Designing a minibinder against a MarR family transcriptional regulator from Dyadobacter

Target sequence: MKKDSILTVFFSAIEKDQRLGISHIGLCVTLICLWEKQGFKGPVDAFGKEIMRLSRIASTATYQKLLRQLVQYGYIRYLPSYYKGKASKIFLYLKPSEERGD

Starting binder sequence: MDKKKLLRQFLSARREFAERFEESKEAKDTEKSLRVLRKFMQFTQVSIDLMEGLIDPDDEEGKKAIEEYVEKAKKGNEKRKKELEEILNA

Predicted complex (target, then binder):
Amino acid sequence: MKKDSILTVFFSAIEKDQRLGISHIGLCVTLICLWEKQGFKGPVDAFGKEIMRLSRIASTATYQKLLRQLVQYGYIRYLPSYYKGKASKIFLYLKPSEERGD
Amino acid sequence: MDKKKLLRQFLSARREFAERFEESKEAKDTEKSLRVLRKFMQFTQVSIDLMEGLIDPDDEEGKKAIEEYVEKAKKGNEKRKKELEEILNA
Repeated sequence: MKKDSILTVFFSAIEKDQRLGISHIGLCVTLICLWEKQGFKGPVDAFGKEIMRLSRIASTATYQKLLRQLVQYGYIRYLPSYYKGKASKIFLYLKPSEERGD
Repeated sequence: MDKKKLLRQFLSARREFAERFEESKEAKDTEKSLRVLRKFMQFTQVSIDLMEGLIDPDDEEGKKAIEEYVEKAKKGNEKRKKELEEILNA
């Protein structure tokens, strides 16, 4: 059996990370769910408005701030679209930052 | 997105939070108990918000399952809030 374990791995990472608030957790869980919908293949490829709706983030400014913080904390990497400036591709890293599985 | 699979994943993760919290209490590790309990409550609230956003009014069985999960999850967080207050006042 498996495997479900993506959310379980994530909660293990956040349990000790005091920098994360409920909005960060909400954004990460939303991204994990969207990634699972894609079969865990490639980066999350969804429009920002859908991500914001599911994660209950009301303003674009707050959304961009949370994304930047998650990049800084090591939970995601963000690839901006060079066409039209739309947020397009988000890679999830589910490992604790210092251990990274080396 | 398969809502039943997601519900099972949220329930499984919440069980692990509960086990970790009980372990911290048995070890008398108050700092860990507070940390786990706060993250447990935050994660539970995130699961509530996400599941509510996935309600499909055309899927009555799915809607009922989500509403049942949300009701139980909210009551669990009320209990955890009381426990957090007890630890902070100890």

All structures and binding effects here are model predictions, and experiments could show otherwise.

The first candidate makes the replacements Lys5→Arg and Ala13→Ser in the binder's first helix. Lys5 forms a salt bridge with target Glu36, and Ala13 only grazes target Phe11. The candidate is predicted to bind worse than the starting design, which remains the reference, the best design so far. Arg5 keeps the bridge and Ser13 rests against Phe11, but the arginine lies near target Lys3, which may repel it, and binder Arg35 loses target Gln18.

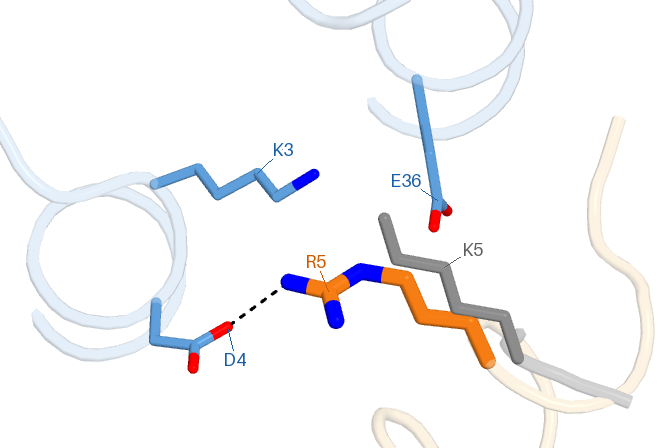
Lys5→Arg near target Lys3, Asp4 and Glu36, with the old side chain gray, the new one orange and target residues blue. In every panel, a dashed line is a polar contact in that particular model; some don't hold up in repeat predictions, and the text doesn't count them.

Lys39→Met and Val46→Arg both fall in the second helix. Lys39 touches target Ile14 and hydrogen-bonds to the backbone of Asp17 and Leu20, while Val46 sits on target Ile25, Gly26 and Val29. Predicted binding is far worse, with no reliable placement of the binder. Methionine cannot make those hydrogen bonds, and arginine brings bulk and charge to a nonpolar patch, so either could be responsible.

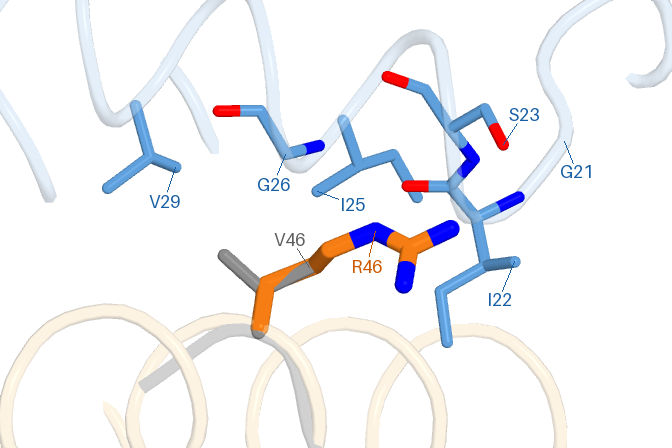
Val46→Arg overlaid on the reference pose, with target Ile22, Ile25, Gly26 and Val29.

Lys32→Glu and Val36→Asn change binder residues facing target Glu15, which Lys32 brushes and Val36 leans on. This pair is predicted to bind far worse, and its position on the target is uncertain. A new negative charge may repel Glu15, and asparagine tends to support a helix poorly.

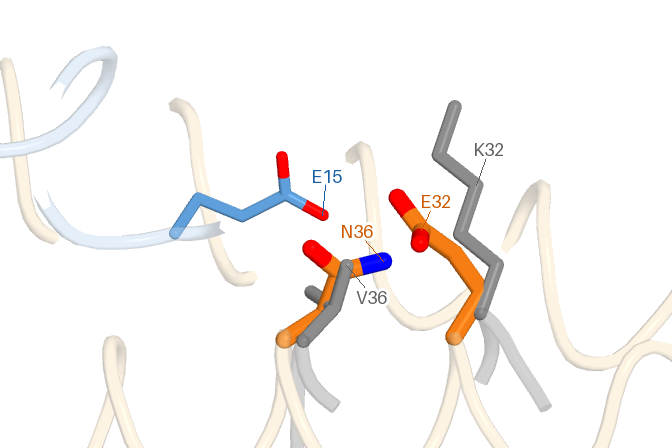
Val36→Asn and Lys32→Glu overlaid on the reference pose, with target Glu15.

Met1→Leu alters the binder's terminal contact with target Cys33, and Leu54→Ala shortens a binder side chain that just reaches the target's own Leu54. The prediction is far worse binding, without a dependable complex. Both may thin the nonpolar contact, though such modest contacts hardly explain so large an effect.

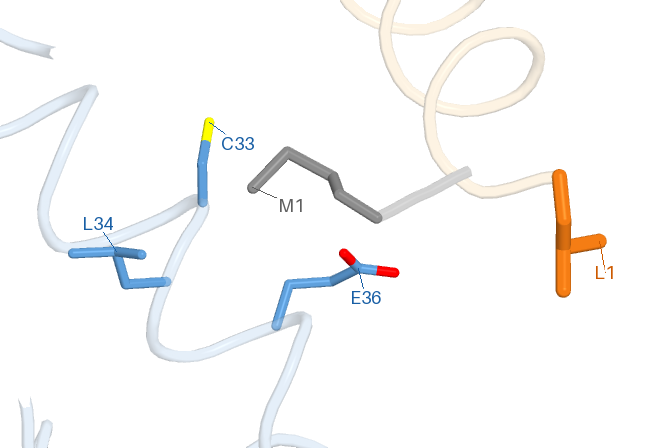
Met1→Leu overlaid on the reference pose, with target Cys33, Leu34 and Glu36.

In Gln9→Asn with Ala13→Ser, the old binder residues are a glutamine lying against target Leu7 and an alanine at the edge of target Phe11. The candidate is predicted to bind worse. Asn9 keeps Leu7 and Ser13 meets Phe11, but binder Asp49 stops packing against target Arg56, and binder Leu50 leaves target Cys33 and Leu54. These distant losses suggest a shift of the whole binder.

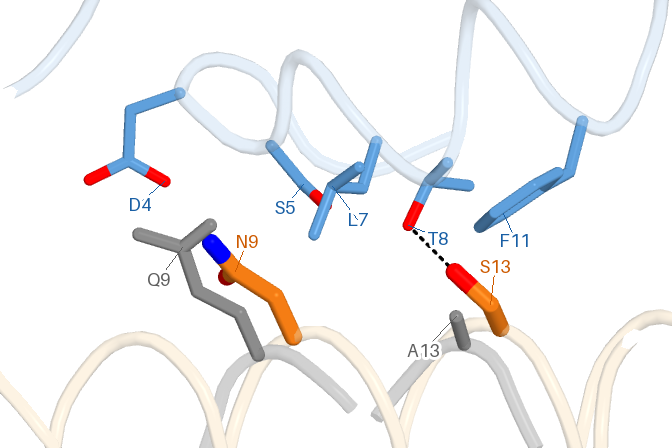
Gln9→Asn and Ala13→Ser, with target Leu7, Thr8 and Phe11.

The next candidate pairs Arg20→Tyr with Arg38→Gln. Binder Arg20 lies against target Phe11, and Arg38 has no lasting target contact. Binding is predicted to be far worse, and the model finds no convincing pose. A rigid ring may fit poorly at position 20, or losing positive charge may matter near target Glu15.

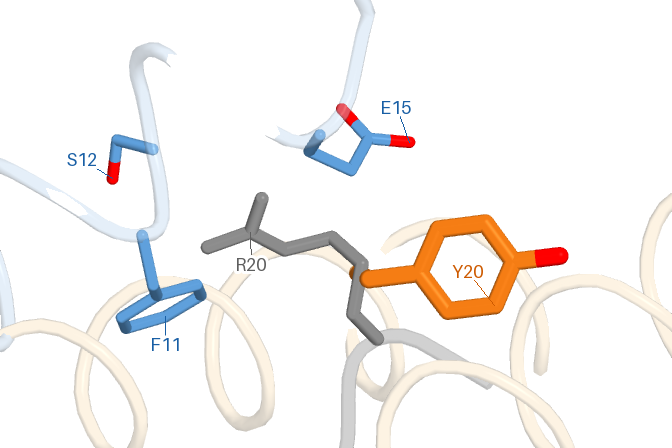
Arg20→Tyr overlaid on the reference pose, with target Phe11, Ser12 and Glu15.

Glu16→Tyr and Asp49→Asn each remove a negative charge from the binder. Glu16 touches target Thr8 and Phe11, while Asp49 rests on target Arg56 with a backbone hydrogen bond. This candidate is predicted to bind better and becomes the reference, carrying both replacements forward. Tyr16 adds target Ser12, and Asn49 keeps the Arg56 contacts. The ring's broader cover of the target helix plausibly helps, although neither replacement is tested alone.

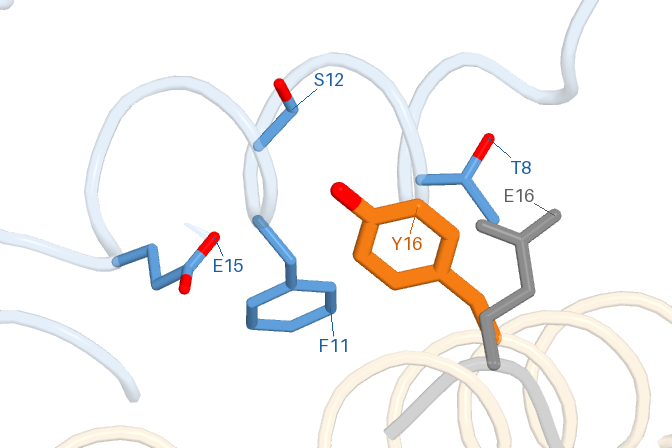
Glu16→Tyr, with target Thr8, Phe11, Ser12 and Glu15.

Phe43→His and Val46→Phe change the middle of the binder's second helix, where Phe43 meets target Phe11 and Val46 covers target Ile25, Gly26 and Val29. The candidate is predicted to bind far worse and has no trustworthy pose. Histidine is a more polar partner for Phe11, and phenylalanine may be too large for the space over Gly26.

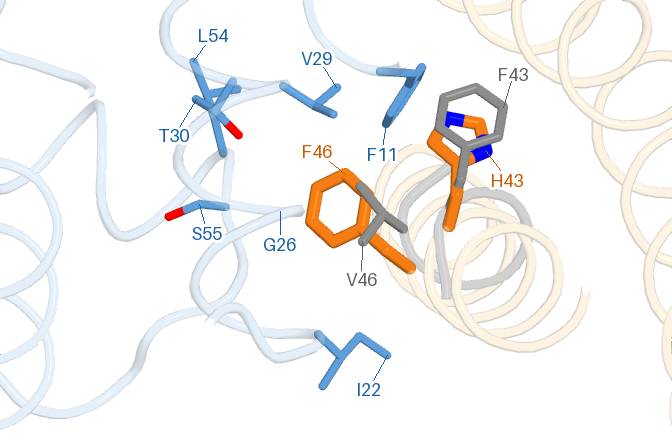
Val46→Phe and Phe43→His, with target Phe11, Ile22, Gly26 and Val29.

Lys5→Thr and Tyr16→Lys replace the binder's salt bridge to target Glu36 and its ring over target Thr8, Phe11 and Ser12. Far worse binding is predicted. Thr5 scarcely reaches Glu36, and Lys16 keeps only Thr8. A new salt bridge from binder Arg20 to target Glu15 apparently cannot make up for this.

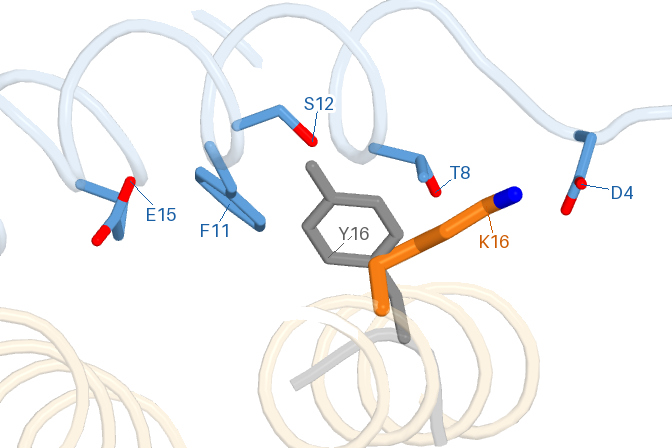
Tyr16→Lys, with target Thr8, Phe11, Ser12 and Glu15.

Phe10→Leu and Leu50→Ile keep both binder positions nonpolar. Phe10 touches target Leu7, and Leu50 sits loosely among target Val29, Thr30, Cys33 and Leu54. The pair is predicted to bind far worse. Leu10 retains Leu7 and Ile50 settles on Val29, but the binder loses packing against target Ile14, Ile22 and Arg56. The altered shapes may change how its helices seat.

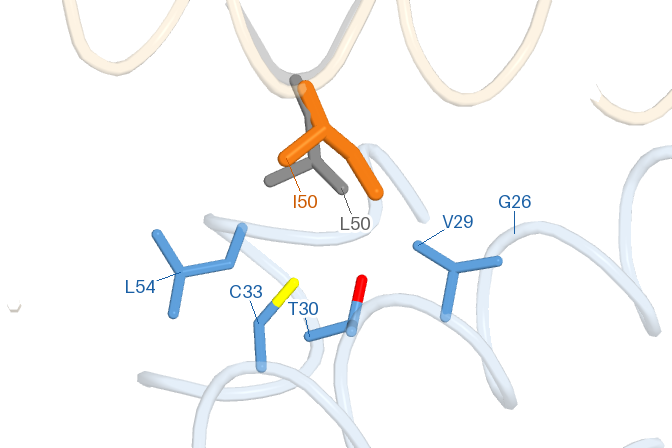
Leu50→Ile, with target Val29, Thr30, Cys33 and Leu54.

Lys5→Arg and Ala13→Ser return, now alongside Tyr16 and Asn49. Binder Lys5 bridges to target Glu36, and Ala13 skims target Leu7 and Thr8. The candidate is predicted to bind better and takes over as the reference. Arg5 holds the bridge, Ser13 meets target Phe11, and binder Met1, Val46 and Leu50 gain target Leu54, Ile22 and Val29 respectively. The same pair fares worse in the starting design, so its value seems to depend on the surrounding residues.

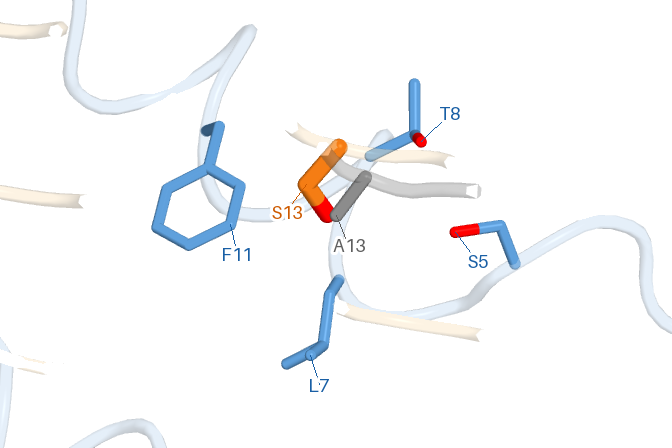
Ala13→Ser, with target Ser5, Leu7, Thr8 and Phe11.

Val46→Tyr comes with Asn49→Glu. Binder Val46 contacts target Ile22, Ile25 and Gly26, and Asn49 has a backbone hydrogen bond with target Arg56. Predicted binding is far worse, with no settled arrangement of the chains. Arginine, phenylalanine and tyrosine at position 46 all share this result, suggesting limited room, though each comes with another replacement.

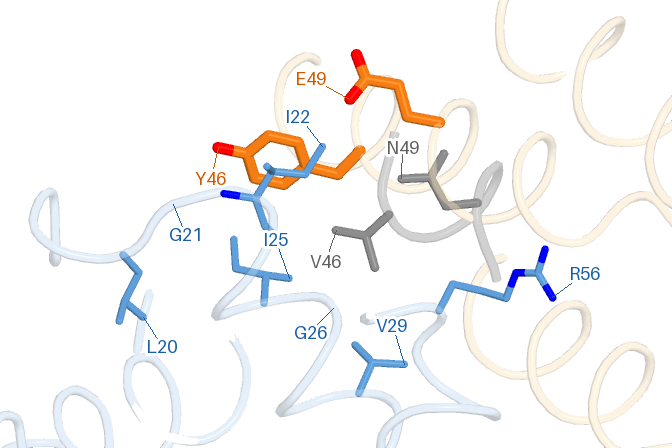
Val46→Tyr and Asn49→Glu, with target Ile22, Ile25, Gly26, Val29 and Arg56.

Gln45→Arg and Leu50→Phe enlarge binder residues that touch target Ile22, and target Val29 and Ser55, respectively. This candidate is predicted to bind worse. Arg45 stays on Ile22 and Phe50 contacts Val29 and Thr30, while binder Gln9 loses a hydrogen bond to target Glu36 and Tyr16 leaves target Thr8. The added bulk may displace the first helix.

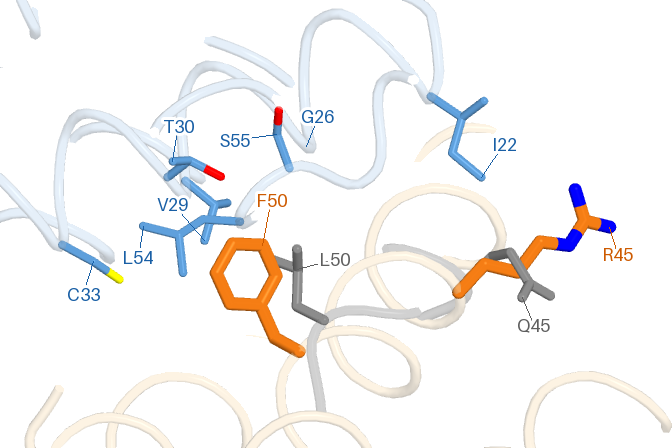
Leu50→Phe and Gln45→Arg, with target Ile22, Val29, Thr30 and Ser55.

Asn49→Met and Glu52→Gln both face target Arg56, which hydrogen-bonds with Asn49 and is only just within reach of Glu52. The model predicts far worse binding. Neither new side chain does more than brush Arg56. Losing the hydrogen bond and a nearby negative charge probably loosens this end of the binder.

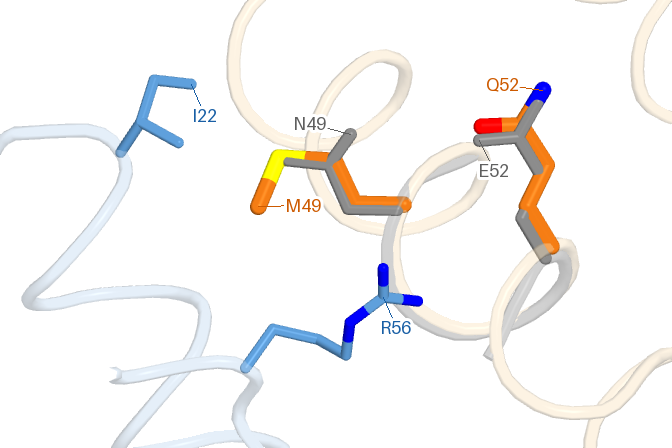
Asn49→Met and Glu52→Gln, with target Ile22 and Arg56.

Ser13→Ala and Phe43→Glu change binder residues that both rest against target Phe11. The candidate is predicted to bind far worse, and no credible pose emerges. Earlier references tolerate Ala13, so a charge in place of the ring at this nonpolar site is the likelier cause.

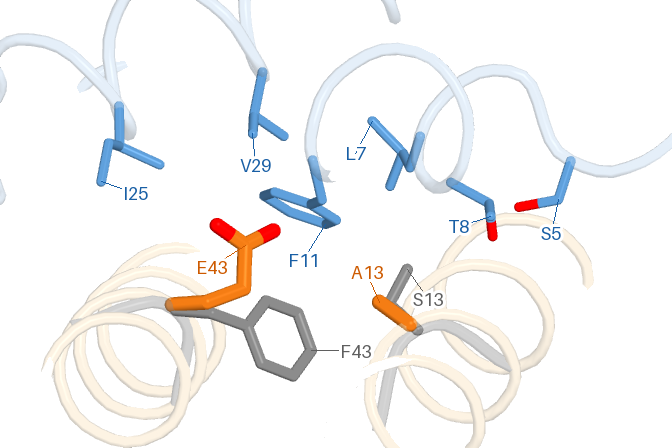
Phe43→Glu and Ser13→Ala overlaid on the reference pose, with target Leu7, Phe11, Ile25 and Val29.

Arg5→Pro and Glu52→Asn replace the binder's salt bridge to target Glu36 and its faint contact with target Arg56. Binding is predicted to be far worse. Both new residues hardly reach those partners, and binder Met1 loses target Cys33 and Leu54. Like threonine, proline gives up the bridge, and it may also distort the start of the helix.

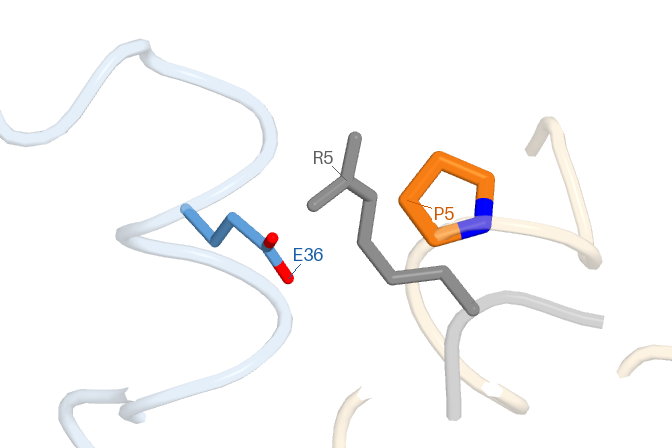
Arg5→Pro, with target Glu36.

Gln9→Ile is combined with Gly53→Glu. Binder Gln9 touches target Leu7 and hydrogen-bonds to target Glu36, while Gly53 makes only glancing contact with target Arg56. The candidate is predicted to bind better and becomes the reference. Ile9 packs against Leu7, Cys33 and Glu36, and Glu53 forms salt bridges with target Arg53 and Arg56 while touching target Leu54. Fuller packing and matched charges could both contribute.

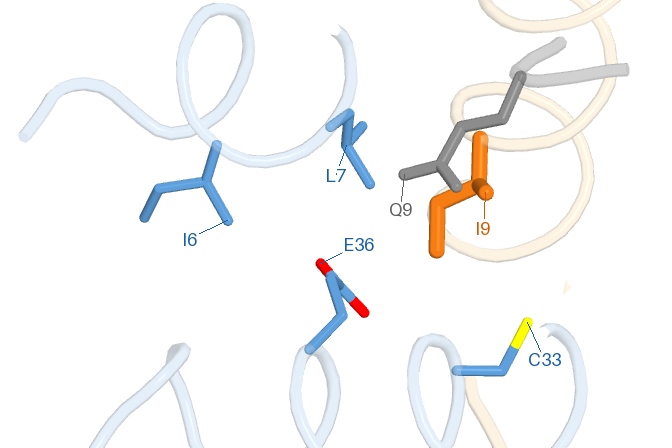
Gln9→Ile, with target Ile6, Leu7, Cys33 and Glu36.

Ile9→Val and Arg35→Val shorten the binder side chains lying against target Leu7, Cys33 and Glu36, and against target Gln18, respectively. The prediction is far worse binding. Val9 keeps only Leu7, Val35 nearly loses Gln18, and binder Tyr16 and Val36 leave target Thr8 and Glu15. Valine seems too short at one or both positions.

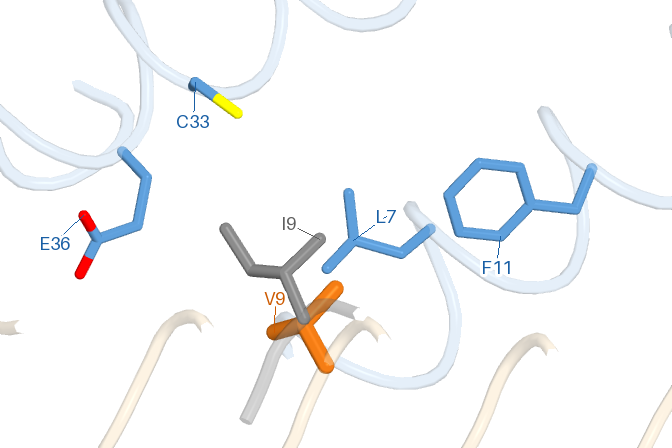
Ile9→Val, with target Leu7, Phe11, Cys33 and Glu36.

The best design overall carries Lys5→Arg, Gln9→Ile, Ala13→Ser, Glu16→Tyr, Asp49→Asn and Gly53→Glu. It is predicted to bind far better than the starting design, with a confidently modelled interface.

Final binder sequence: MDKKRLLRIFLSSRRYFAERFEESKEAKDTEKSLRVLRKFMQFTQVSINLMEELIDPDDEEGKKAIEEYVEKAKKGNEKRKKELEEILNA

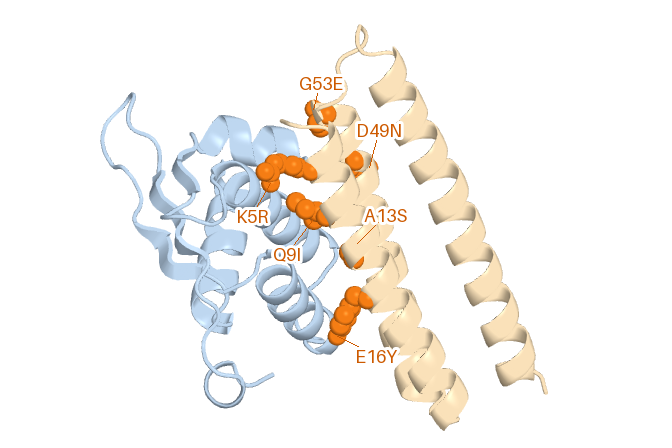
The final complex, with the target pale blue, the binder pale orange and side chains that differ from the start as orange spheres.

The predictions favor a nonpolar center with closely fitted side chains, although paired replacements leave each position's share uncertain. On the binder, that means Phe43 against target Phe11, Ile14, Ile25 and Val29, a small Val46 over target Gly26, and Ile9, Phe10 and Leu50 around target Cys33. Tyr16 covers target Thr8, Phe11 and Ser12 and hydrogen-bonds to Glu15, with Ser13 beside Phe11.

Around that center, they favor a long positive side chain at binder position 5 for target Glu36, Lys39 for the target backbone at Ile14, Asp17 and Leu20, and Arg35 reaching target Gln18. Target Arg53 and Arg56 are best met by the binder's hydrogen-bonding Asn49 and acidic Glu52 and Glu53. The changes to avoid, as modelled, are bulk at binder position 46, polar or charged residues at 43, shorter side chains at 9, and the loss of charges that pair with the target.